Replacements in a nanobody against a serine aminopeptidase S33 domain protein

A tryptophan in a loop near the target's C-terminus is the most distinctive residue of this site, with several residues of the starting nanobody gathered against it. The target is a serine aminopeptidase S33 domain-containing protein from Alphaproteobacteria. All structures and binding outcomes here come from computation, not experiment.

Target sequence: MISFYFGSTDRRLFGAYHPAQGGGGNRAVLLCYPWGFEYANAHRSMVRLANLLSQAGYHALRFDYYGTGDSAGEDRDADLSGAREDIARAIGELRELSGVETVSIIGLRLGAALAVMTTRDMPSMVDRLVLWDPVIDGVRYMEELYDLDDSLNIPGVGSAGVFSVEDGGGREVMGLPLTARVASEISGVKLTTTLSGLPNETLVIVTCASSGQKGLKAYVDGTNGQSTFERIEDHAAWHEDWPDNAGVIPVSVLNRILSWMR

Starting nanobody: QVQLAESGGGLVQAGGSLRLSCAASGRTSGFLVMGWFRQAPGKERDFVAGIITFNGKTYYADSVKGRFTITRDNYKNTLYLQMDSLKPEDTAVYYCKGVGIDPSTGKPSEVWGQGTLVTVSS

Computed backbone of the complex, before any changes:
């Protein structure tokens, strides 16, 4: 695994490159993380998947969106349009690092929705898609975020307040700014509509009930076998994992992704 | 199912200090948010302090800012409340709360401890 920075000087992105083992891999895959607190909880599973893909002969790239993790910017600077640009740039970077012309993308939660949006802009650059517990309906996802934040009932800024114009409007959710711009962008997510008509072979994996799954399944079933929808009984990768419950990594999901990618 | 257990309550003179602990036990997904609440006799349960687990960001009720400090031991999964410069109006039963996601429903799930009594004498 090789850590590095890429992108422009004013939009520097952190990358973690997992070269294909065995020297023969002509396959590459980009991993798109979820947003916010789900990012931190999913990290162990995403690293494990990248290592397994590398061992299976894939060049794998993980990266942090602008304003997240080790990338430049602050959390209030993060937005979905920027994240889509970051994915497009990471595709280019993975192609340069690996020498592979088209890359597959694995996206988790909001990262799945972002991957589909980016693929729609550049479908010939993307081989296959894996949509892992995708955010399907952005309005419902916003309701989930608000419900989580409200459940602690923390008085003051963020949880129930409205940010000033200087802070971009919106509110703080789970200790992170959810600006009016980001809230509007998330609310506009309609995964099934965005996925519709794309030529890319797609695997959808779900481990938890989520709004919009019935409609997404109906769409995928109608693709005459080009795309696959699977329910897998396993742990949800974006939930916090207790230290004493180490090994709560969704092994069945990871194995299915690996087998499907072969 | 996860259980929360508070400890460290007791009788203390005004101006004194106490440290409360909240230990988590049982099988569950972890908590996304943890916090301390208190309930004085005849009053509603009020927020005291909270912490977001993934980034450590903390929040305090105005009545305790500068006097109380919430911390979390990531390795022991234990929540603490350091209470300094205690006042008689801090007398209450103190409760620990954790909030996570119920994996079967995908919805928020909260867990409360049984409480620990803090009495501050004048």
């Amino acid at each position: 695994m090789i850590s590095f920075y890429f992108g422009s000087t004013d939009r520097r992105l952190f990358g973690a490159y997992h070269p294909a083992q065995g020297g023969g891999g002509n396959r590459a895959v980009l991993l798109c993380y979820p947003w916010g607190f789900e990012y931190a909880n999913a990290h162990r599973s995403m690293v494990r998947l990248a290592n397994l893909l590398s061992q299976a002969g894939y060049h794998a790239l993980r990266f942090d969106y602008y304003g997240t993790g080790d990338s430049a910017g602050e959390d209030r600077d993060a937005d979905l349009s920027g994240a889509r640009e970051d994915i497009a740039r990471a595709i280019g970077e993975l192609r340069e690092l690996s020498g592979v012309e088209t890359v597959s993308i694995i996206g988790l939660r909001l990262g799945a929705a972002l991957a589909v949006m980016t693929t729609r802009d550049m479908p010939s650059m993307v081989d296959r898609l894996v949509l892992w517990d995708p955010v399907i309906d952005g309005v419902r996802y916003m309701e989930e975020l608000y419900d989580l934040d409200d459940s602690l009932n923390i008085p003051g800024v963020g949880s129930a307040g409205v940010f000033s114009v200087e802070d971009g409007g919106g509110r703080e959710v789970m200790g992170l700014p959810l600006t009016a711009r980001v809230a509007s962008e998330i609310s506009g997510v309609k995964l099934t509509t965005t996925l519709s008509g794309l030529p890319n072979e797609t695997l959808v994996i779900v481990t938890c009930a989520s709004s919009g799954q019935k409609g997404l399944k109906a769409y995928v079933d109608g693709t005459n076998g080009q795309s696959t929808f699977e329910r897998i009984e396993d742990h949800a990768a974006w939930h916090e994992d207790w230290p004493d419950n180490a090994g709560v990594i969704p092994v069945s999901v990871l194995n299915r992704i690996l087998s499907w990618m072969r | 199912q996860v259980q929360l257990a508070e400890s460290g309550g007791g009788l203390v003179q005004a101006g004194g200090s106490l440290r409360l602990s909240c230990a988590a036990s049982g099988r569950t997904s972890g908590f996304l948010v943890m916090g301390w609440f208190r309930q004085a006799p005849g009053k509603e349960r009020d927020f005291v302090a909270g912490i977001i687990t993934f980034n450590g960001k903390t929040y305090y009720a105005d009545s305790v800012k500068g006097r109380f400090t919430i911390t979390r031991d990531n390795y022991k999964n234990t929540l603490y409340l350091q209470m300094d410069s205690l006042k008689p109006e801090d007398t209450a039963v103190y409760y620990c709360k954790g909030v996570g996601i119920d994996p079967s429903t995908g919805k928020p799930s909260e867990v409360w401890g049984q409480g620990t009594l803090v009495t501050v004498s004048s």

Numbering runs sequentially along each chain and follows no antibody scheme. Replaced residues belong to the binder, and the partners they touch belong to the target. Each variant is made from the current lead, initially the starting nanobody, and compared with it.

The first variant combines Gly30 to Asp, Thr53 to Asn and Tyr59 to Lys. Gly30 and Thr53 hydrogen-bond to the target's Glu240, while Tyr59 lies against Ile154 and bonds to Glu172. This binder is predicted to fall far short of the current lead and is set aside, with no reliable placement on the target. An aspartate beside Glu240 could be repelled, though any of the replacements may be responsible.

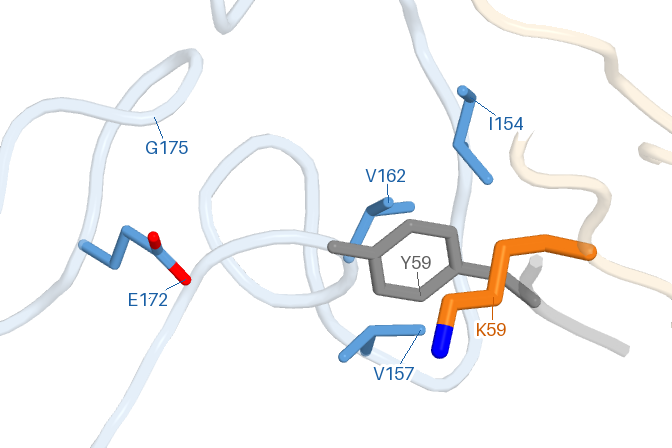
Tyr59 to Lys near the target's Ile154, Val157 and Glu172, with the old side chain gray, the new one orange and target residues blue. The close-ups each come from a single predicted structure, whose polar contacts are dashed; the text goes by what most predictions agree on, which may be fewer bonds.

Another variant carries Gly30 to Ile, Phe31 to Tyr and Pro108 to Tyr. Gly30 bonds to Glu240, Phe31 rests on Trp242, and Pro108 meets Asp147 and Leu148. Once these are made, the binder is expected to grip far more loosely, so they are dropped. No trustworthy complex emerges, perhaps because of the added bulk.

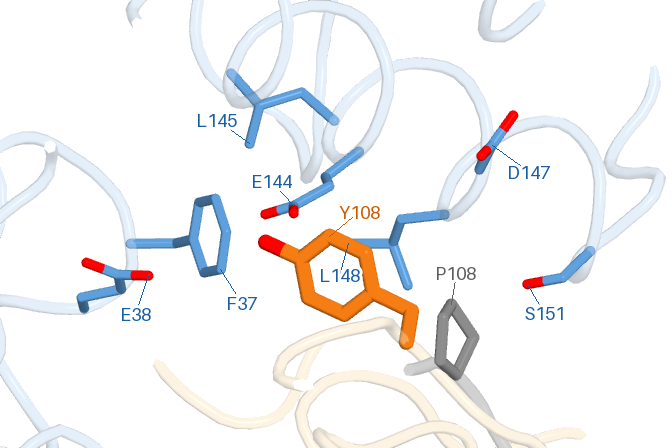
Pro108 to Tyr beside the target's Glu144, Asp147 and Leu148.

Val33 to Leu in CDR1 comes with Ile101 to Leu in CDR3. Val33 touches Leu152 and Met174, and Ile101 touches Leu148 and His239. Per the model, the pair probably enhances recognition, and it becomes the current lead. Leu101 keeps those partners, while Leu33 also reaches Leu148. Fuller hydrophobic packing may outweigh the loss of the Gly30 hydrogen bond and of the binder's Arg72 salt bridge, both to Glu240.

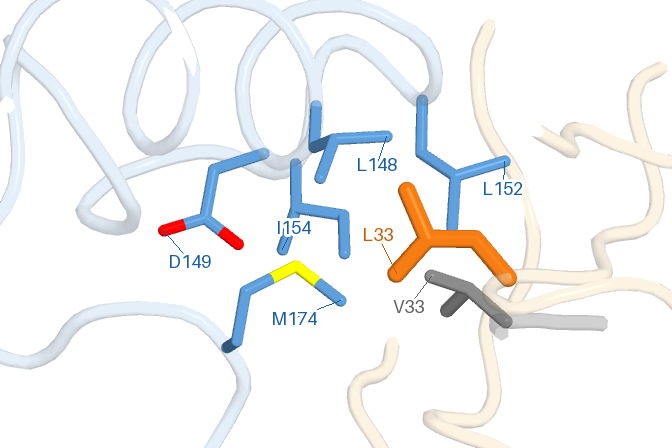
Val33 to Leu among the target's Leu148, Leu152 and Met174.

Gly30 to Tyr and Gly100 to Pro replace glycines that only graze Glu240 and Leu148, respectively. Relative to the current lead, they seem to strongly disfavor complex formation in the model and are discarded. The binder finds no convincing position, possibly because one loop needs its glycine's small size or flexibility.

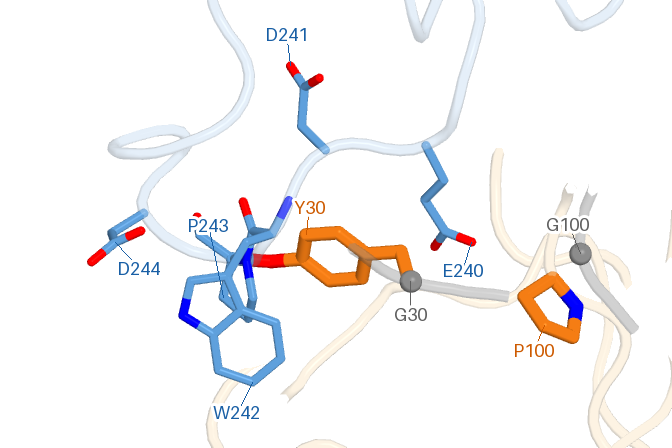
The Gly30 to Tyr and Gly100 to Pro variant, with target residues Glu240 through Asp244.

Met34 to Ile alters a CDR1 residue in faint contact with Leu152. Applied to the current lead, it is predicted to disfavor binding and is not kept. Ile34 meets Trp242 and the Arg72 salt bridge returns, but the binder's Lys57 loses its packing with Glu172 and Gly175. The branched side chain may shift the binder toward one edge of the site at the other's expense.

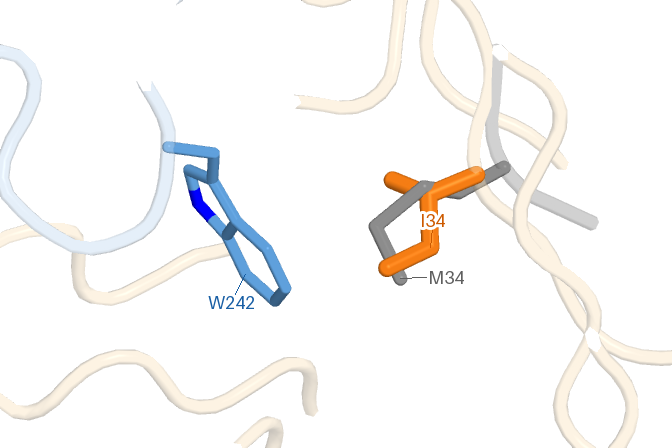
Met34 to Ile with the target's Trp242.

Gly30 to Trp is paired with Leu32 to Phe. Gly30 brushes Glu240, and Leu32 sits against the target's Phe37, Leu148 and Glu240. The prediction is greatly reduced binding, and the lead stands. No dependable arrangement is found, and crowding by either aromatic ring is plausible.

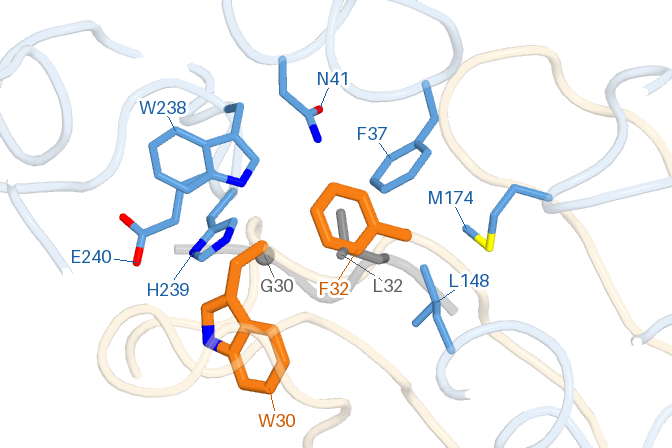
Leu32 to Phe and Gly30 to Trp, with the target's Phe37, Leu148 and Glu240.

Next come Thr28 to Gly and Ile52 to Thr. Thr28 has a backbone hydrogen bond with Asn245, and Ile52 leans on Met174. This binder underperforms the current lead in predicted binding and is abandoned. Gly28 bonds to the Trp242 backbone instead, while Thr52 hardly reaches Met174 or Gly175. A polar side chain may suit the methionine poorly, although the loosened CDR1 could also matter.

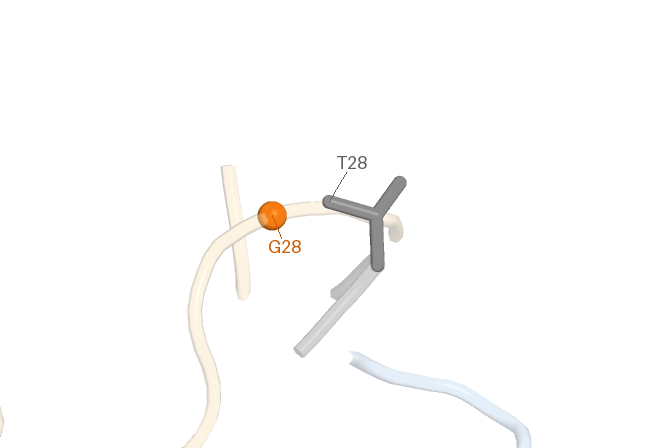
Thr28 to Gly, with the old binder laid onto the new pose and no target residue near enough to draw.

Thr28 to Gly returns alongside Leu33 to Val and Phe54 to Trp. Thr28 bonds to Asn245, Leu33 touches Leu148, Leu152 and Met174, and Phe54 lies against the target's Phe37, Ala40, Met174 and Leu176. With these in place, the modelled grip is looser, so the lead is unchanged. Gly28 again bonds to Trp242 and Trp54 bonds to the Met174 backbone, but Val33 retains only Leu152. That thinner packing is a possible cause, as is the glycine.

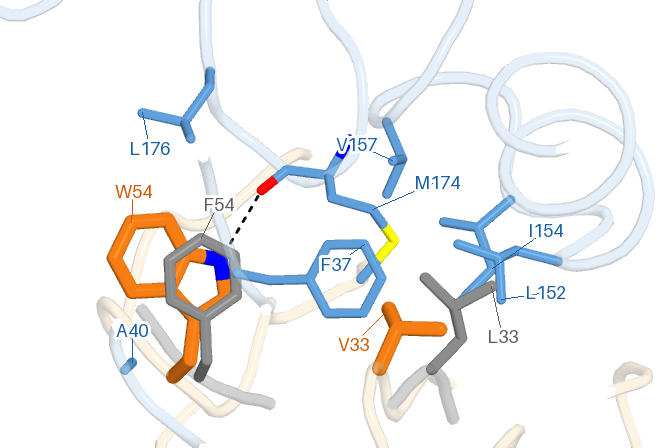
Phe54 to Trp and Leu33 to Val, with the target's Phe37, Leu152, Met174 and Leu176.

Ile52 to Val and Gly100 to Lys change residues that rest on Met174 and skim Leu148, respectively. According to the model, they probably improve recognition, and both carry forward. Val52 stays on Met174, as a nonpolar side chain can, and Lys100 finds no lasting partner. The contacts do not explain the gain.

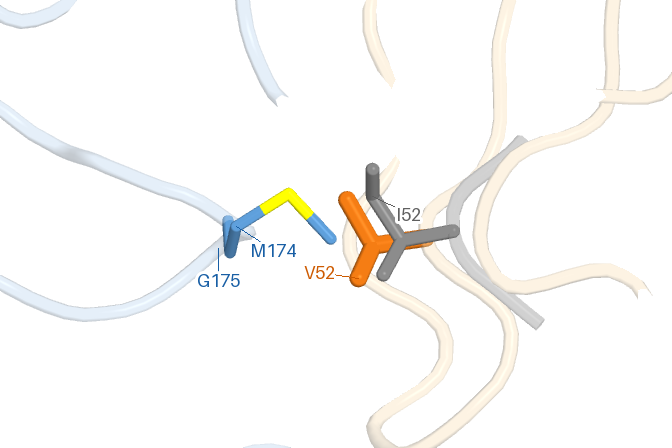
Ile52 to Val beside the target's Met174 and Gly175.

Asn55 to Thr accompanies Val99 to Ile. Asn55 hydrogen-bonds to the Gly175 backbone, and Val99 touches Ser151. Against the current lead, the pair appears to make the computed complex far less favorable and is rejected. Without a reliable structure, a lost bond cannot be distinguished from crowding near Ser151.

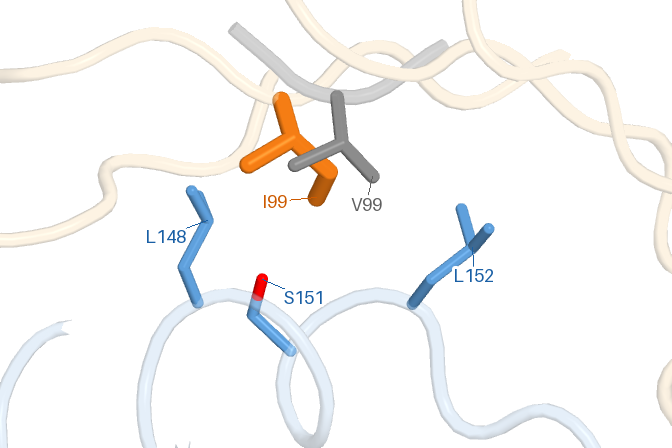
Val99 to Ile near the target's Leu148, Ser151 and Leu152.

Leu101 to His replaces a side chain nestled among the target's Phe37, Leu148, Trp238 and His239. On the current lead, it is expected to disfavor binding, and leucine stays. His101 keeps only His239, and new contacts with Trp242 elsewhere do not compensate. This largely hydrophobic pocket probably prefers an aliphatic side chain to a polar ring.

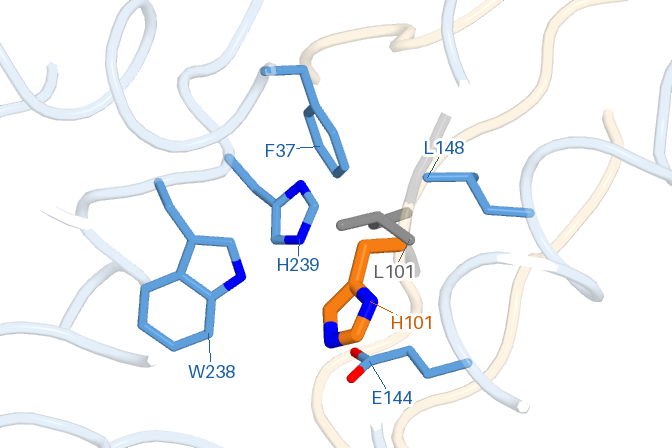
Leu101 to His among the target's Phe37, Leu148, Trp238 and His239.

Phe31 to Arg, Leu32 to Asp and Leu33 to Pro rewrite a stretch of CDR1. Phe31 now has no stable partner, Leu32 touches the target's Phe37 and Leu148, and Leu33 touches Leu152 and Met174. The predicted call is much weaker binding, and none is retained. No credible complex forms, plausibly because charge and proline disrupt a hydrophobic contact surface.

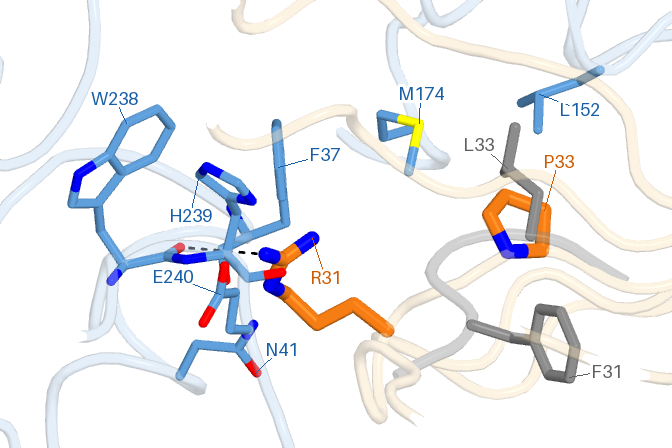
Leu33 to Pro and Phe31 to Arg, with the target's Phe37, Leu152 and Met174.

Phe54 to Trp now appears alone, at a CDR2 position touching the target's Gly36, Phe37, Ala40 and Leu176. This binder is predicted to outperform the current lead and takes its place. Trp54 preserves that packing and adds a hydrogen bond to the Met174 backbone, presumably through the indole NH that phenylalanine lacks. The earlier setback with Trp54 therefore probably came from its companion replacements.

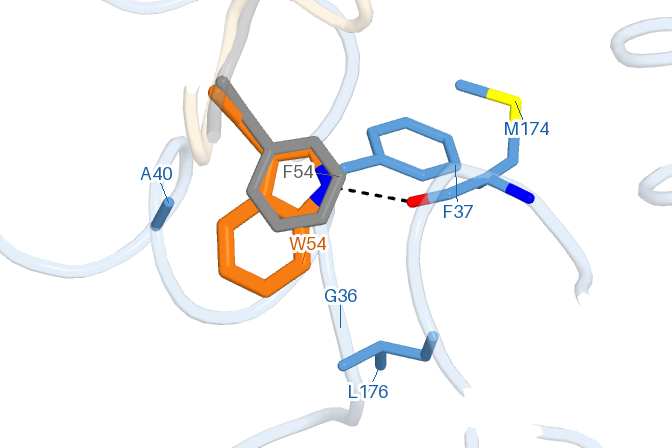
Phe54 to Trp against the target's Phe37, Ala40, Met174 and Leu176.

Arg27 to Tyr, Ser29 to Asp and Pro108 to Gln are made together. Arg27 forms a salt bridge with Glu240 and touches Trp242, Ser29 meets Pro243, and Pro108 rests on Asp147 and Leu148. Once they are in, the expected grip is far looser, and the lead stays. The binder's placement is uncertain. Removing positive charge and adding negative charge near an acidic loop may hurt, as may losing the proline.

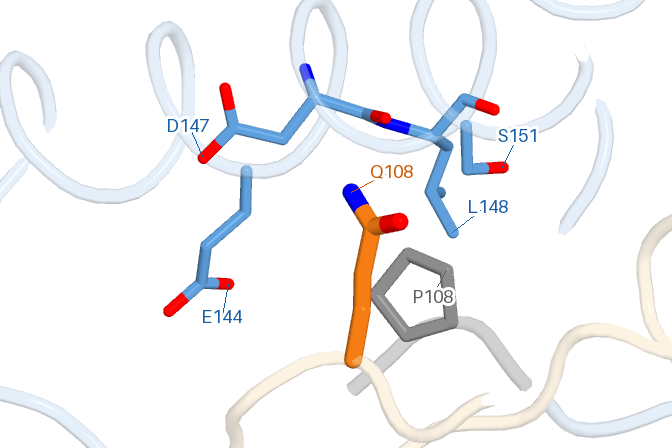
Pro108 to Gln near the target's Asp147, Leu148 and Ser151.

Ser104 to Asn, Thr105 to Ser and Gly106 to Thr alter the CDR3 tip, whose only contact is a light one between Gly106 and His239. In the model, the set probably enhances recognition, and it is adopted. Asn104 bonds backbone to backbone with Ala209, Ser105 makes a backbone hydrogen bond with His239, and Thr106 bonds to Glu144 while touching Trp238. Gly30 also regains a bond to Glu240. Anchoring a previously idle loop likely helps, though no single replacement can be credited.

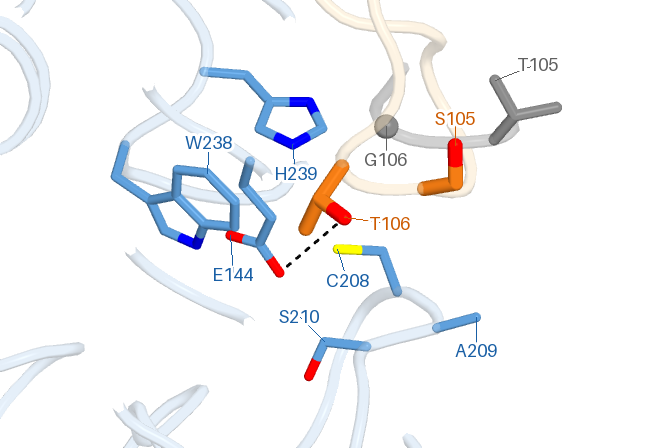
Gly106 to Thr and Thr105 to Ser, with the target's Glu144, Ala209, Trp238 and His239.

Asn55 to Leu replaces the CDR2 residue bonded to the Gly175 backbone. Relative to the current lead, it seems to leave predicted complex formation about the same and is not taken up. Leu55 lies against Gly175 and Leu176, while the binder's Thr28 loses touch with Trp242. Nonpolar packing apparently offsets the missing hydrogen bond.

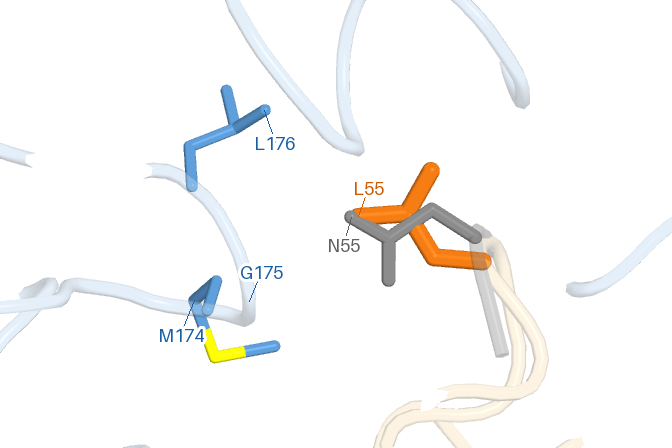
Asn55 to Leu beside the target's Gly175 and Leu176.

The best design overall carries Leu33, Val52, Trp54, Lys100, Leu101, Asn104, Ser105 and Thr106. It is predicted to bind far better than the starting nanobody, with a confidently modelled interface.

Final sequence: QVQLAESGGGLVQAGGSLRLSCAASGRTSGFLLMGWFRQAPGKERDFVAGIVTWNGKTYYADSVKGRFTITRDNYKNTLYLQMDSLKPEDTAVYYCKGVKLDPNSTKPSEVWGQGTLVTVSS

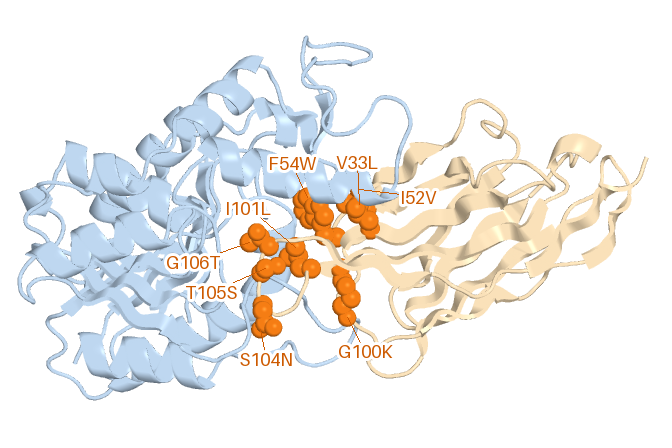
The final complex, with the target pale blue, the binder pale orange and side chains that differ from the start as orange spheres.

The predictions favor aliphatic side chains at binder positions 32, 33 and 101, covering the target's Phe37, Leu148, Leu152 and Trp238. In CDR2, they favor a compact nonpolar residue at 52 against Met174 and a tryptophan at 54 that both packs and hydrogen-bonds, while 55 accepts Asn or Leu. The binder's Lys57 and Tyr59 hold Glu172, its framework Phe37 and Phe47 cover Leu152 and Ile154, and a small polar CDR3 tip reaches Glu144, Ala209 and His239.

They argue against His at 101, Ile at 34, and seeking contact with Trp242 at the expense of packing elsewhere. Gly30 and Pro108 are safest left alone, since every variant replacing either fares far worse in the model, though always alongside other replacements.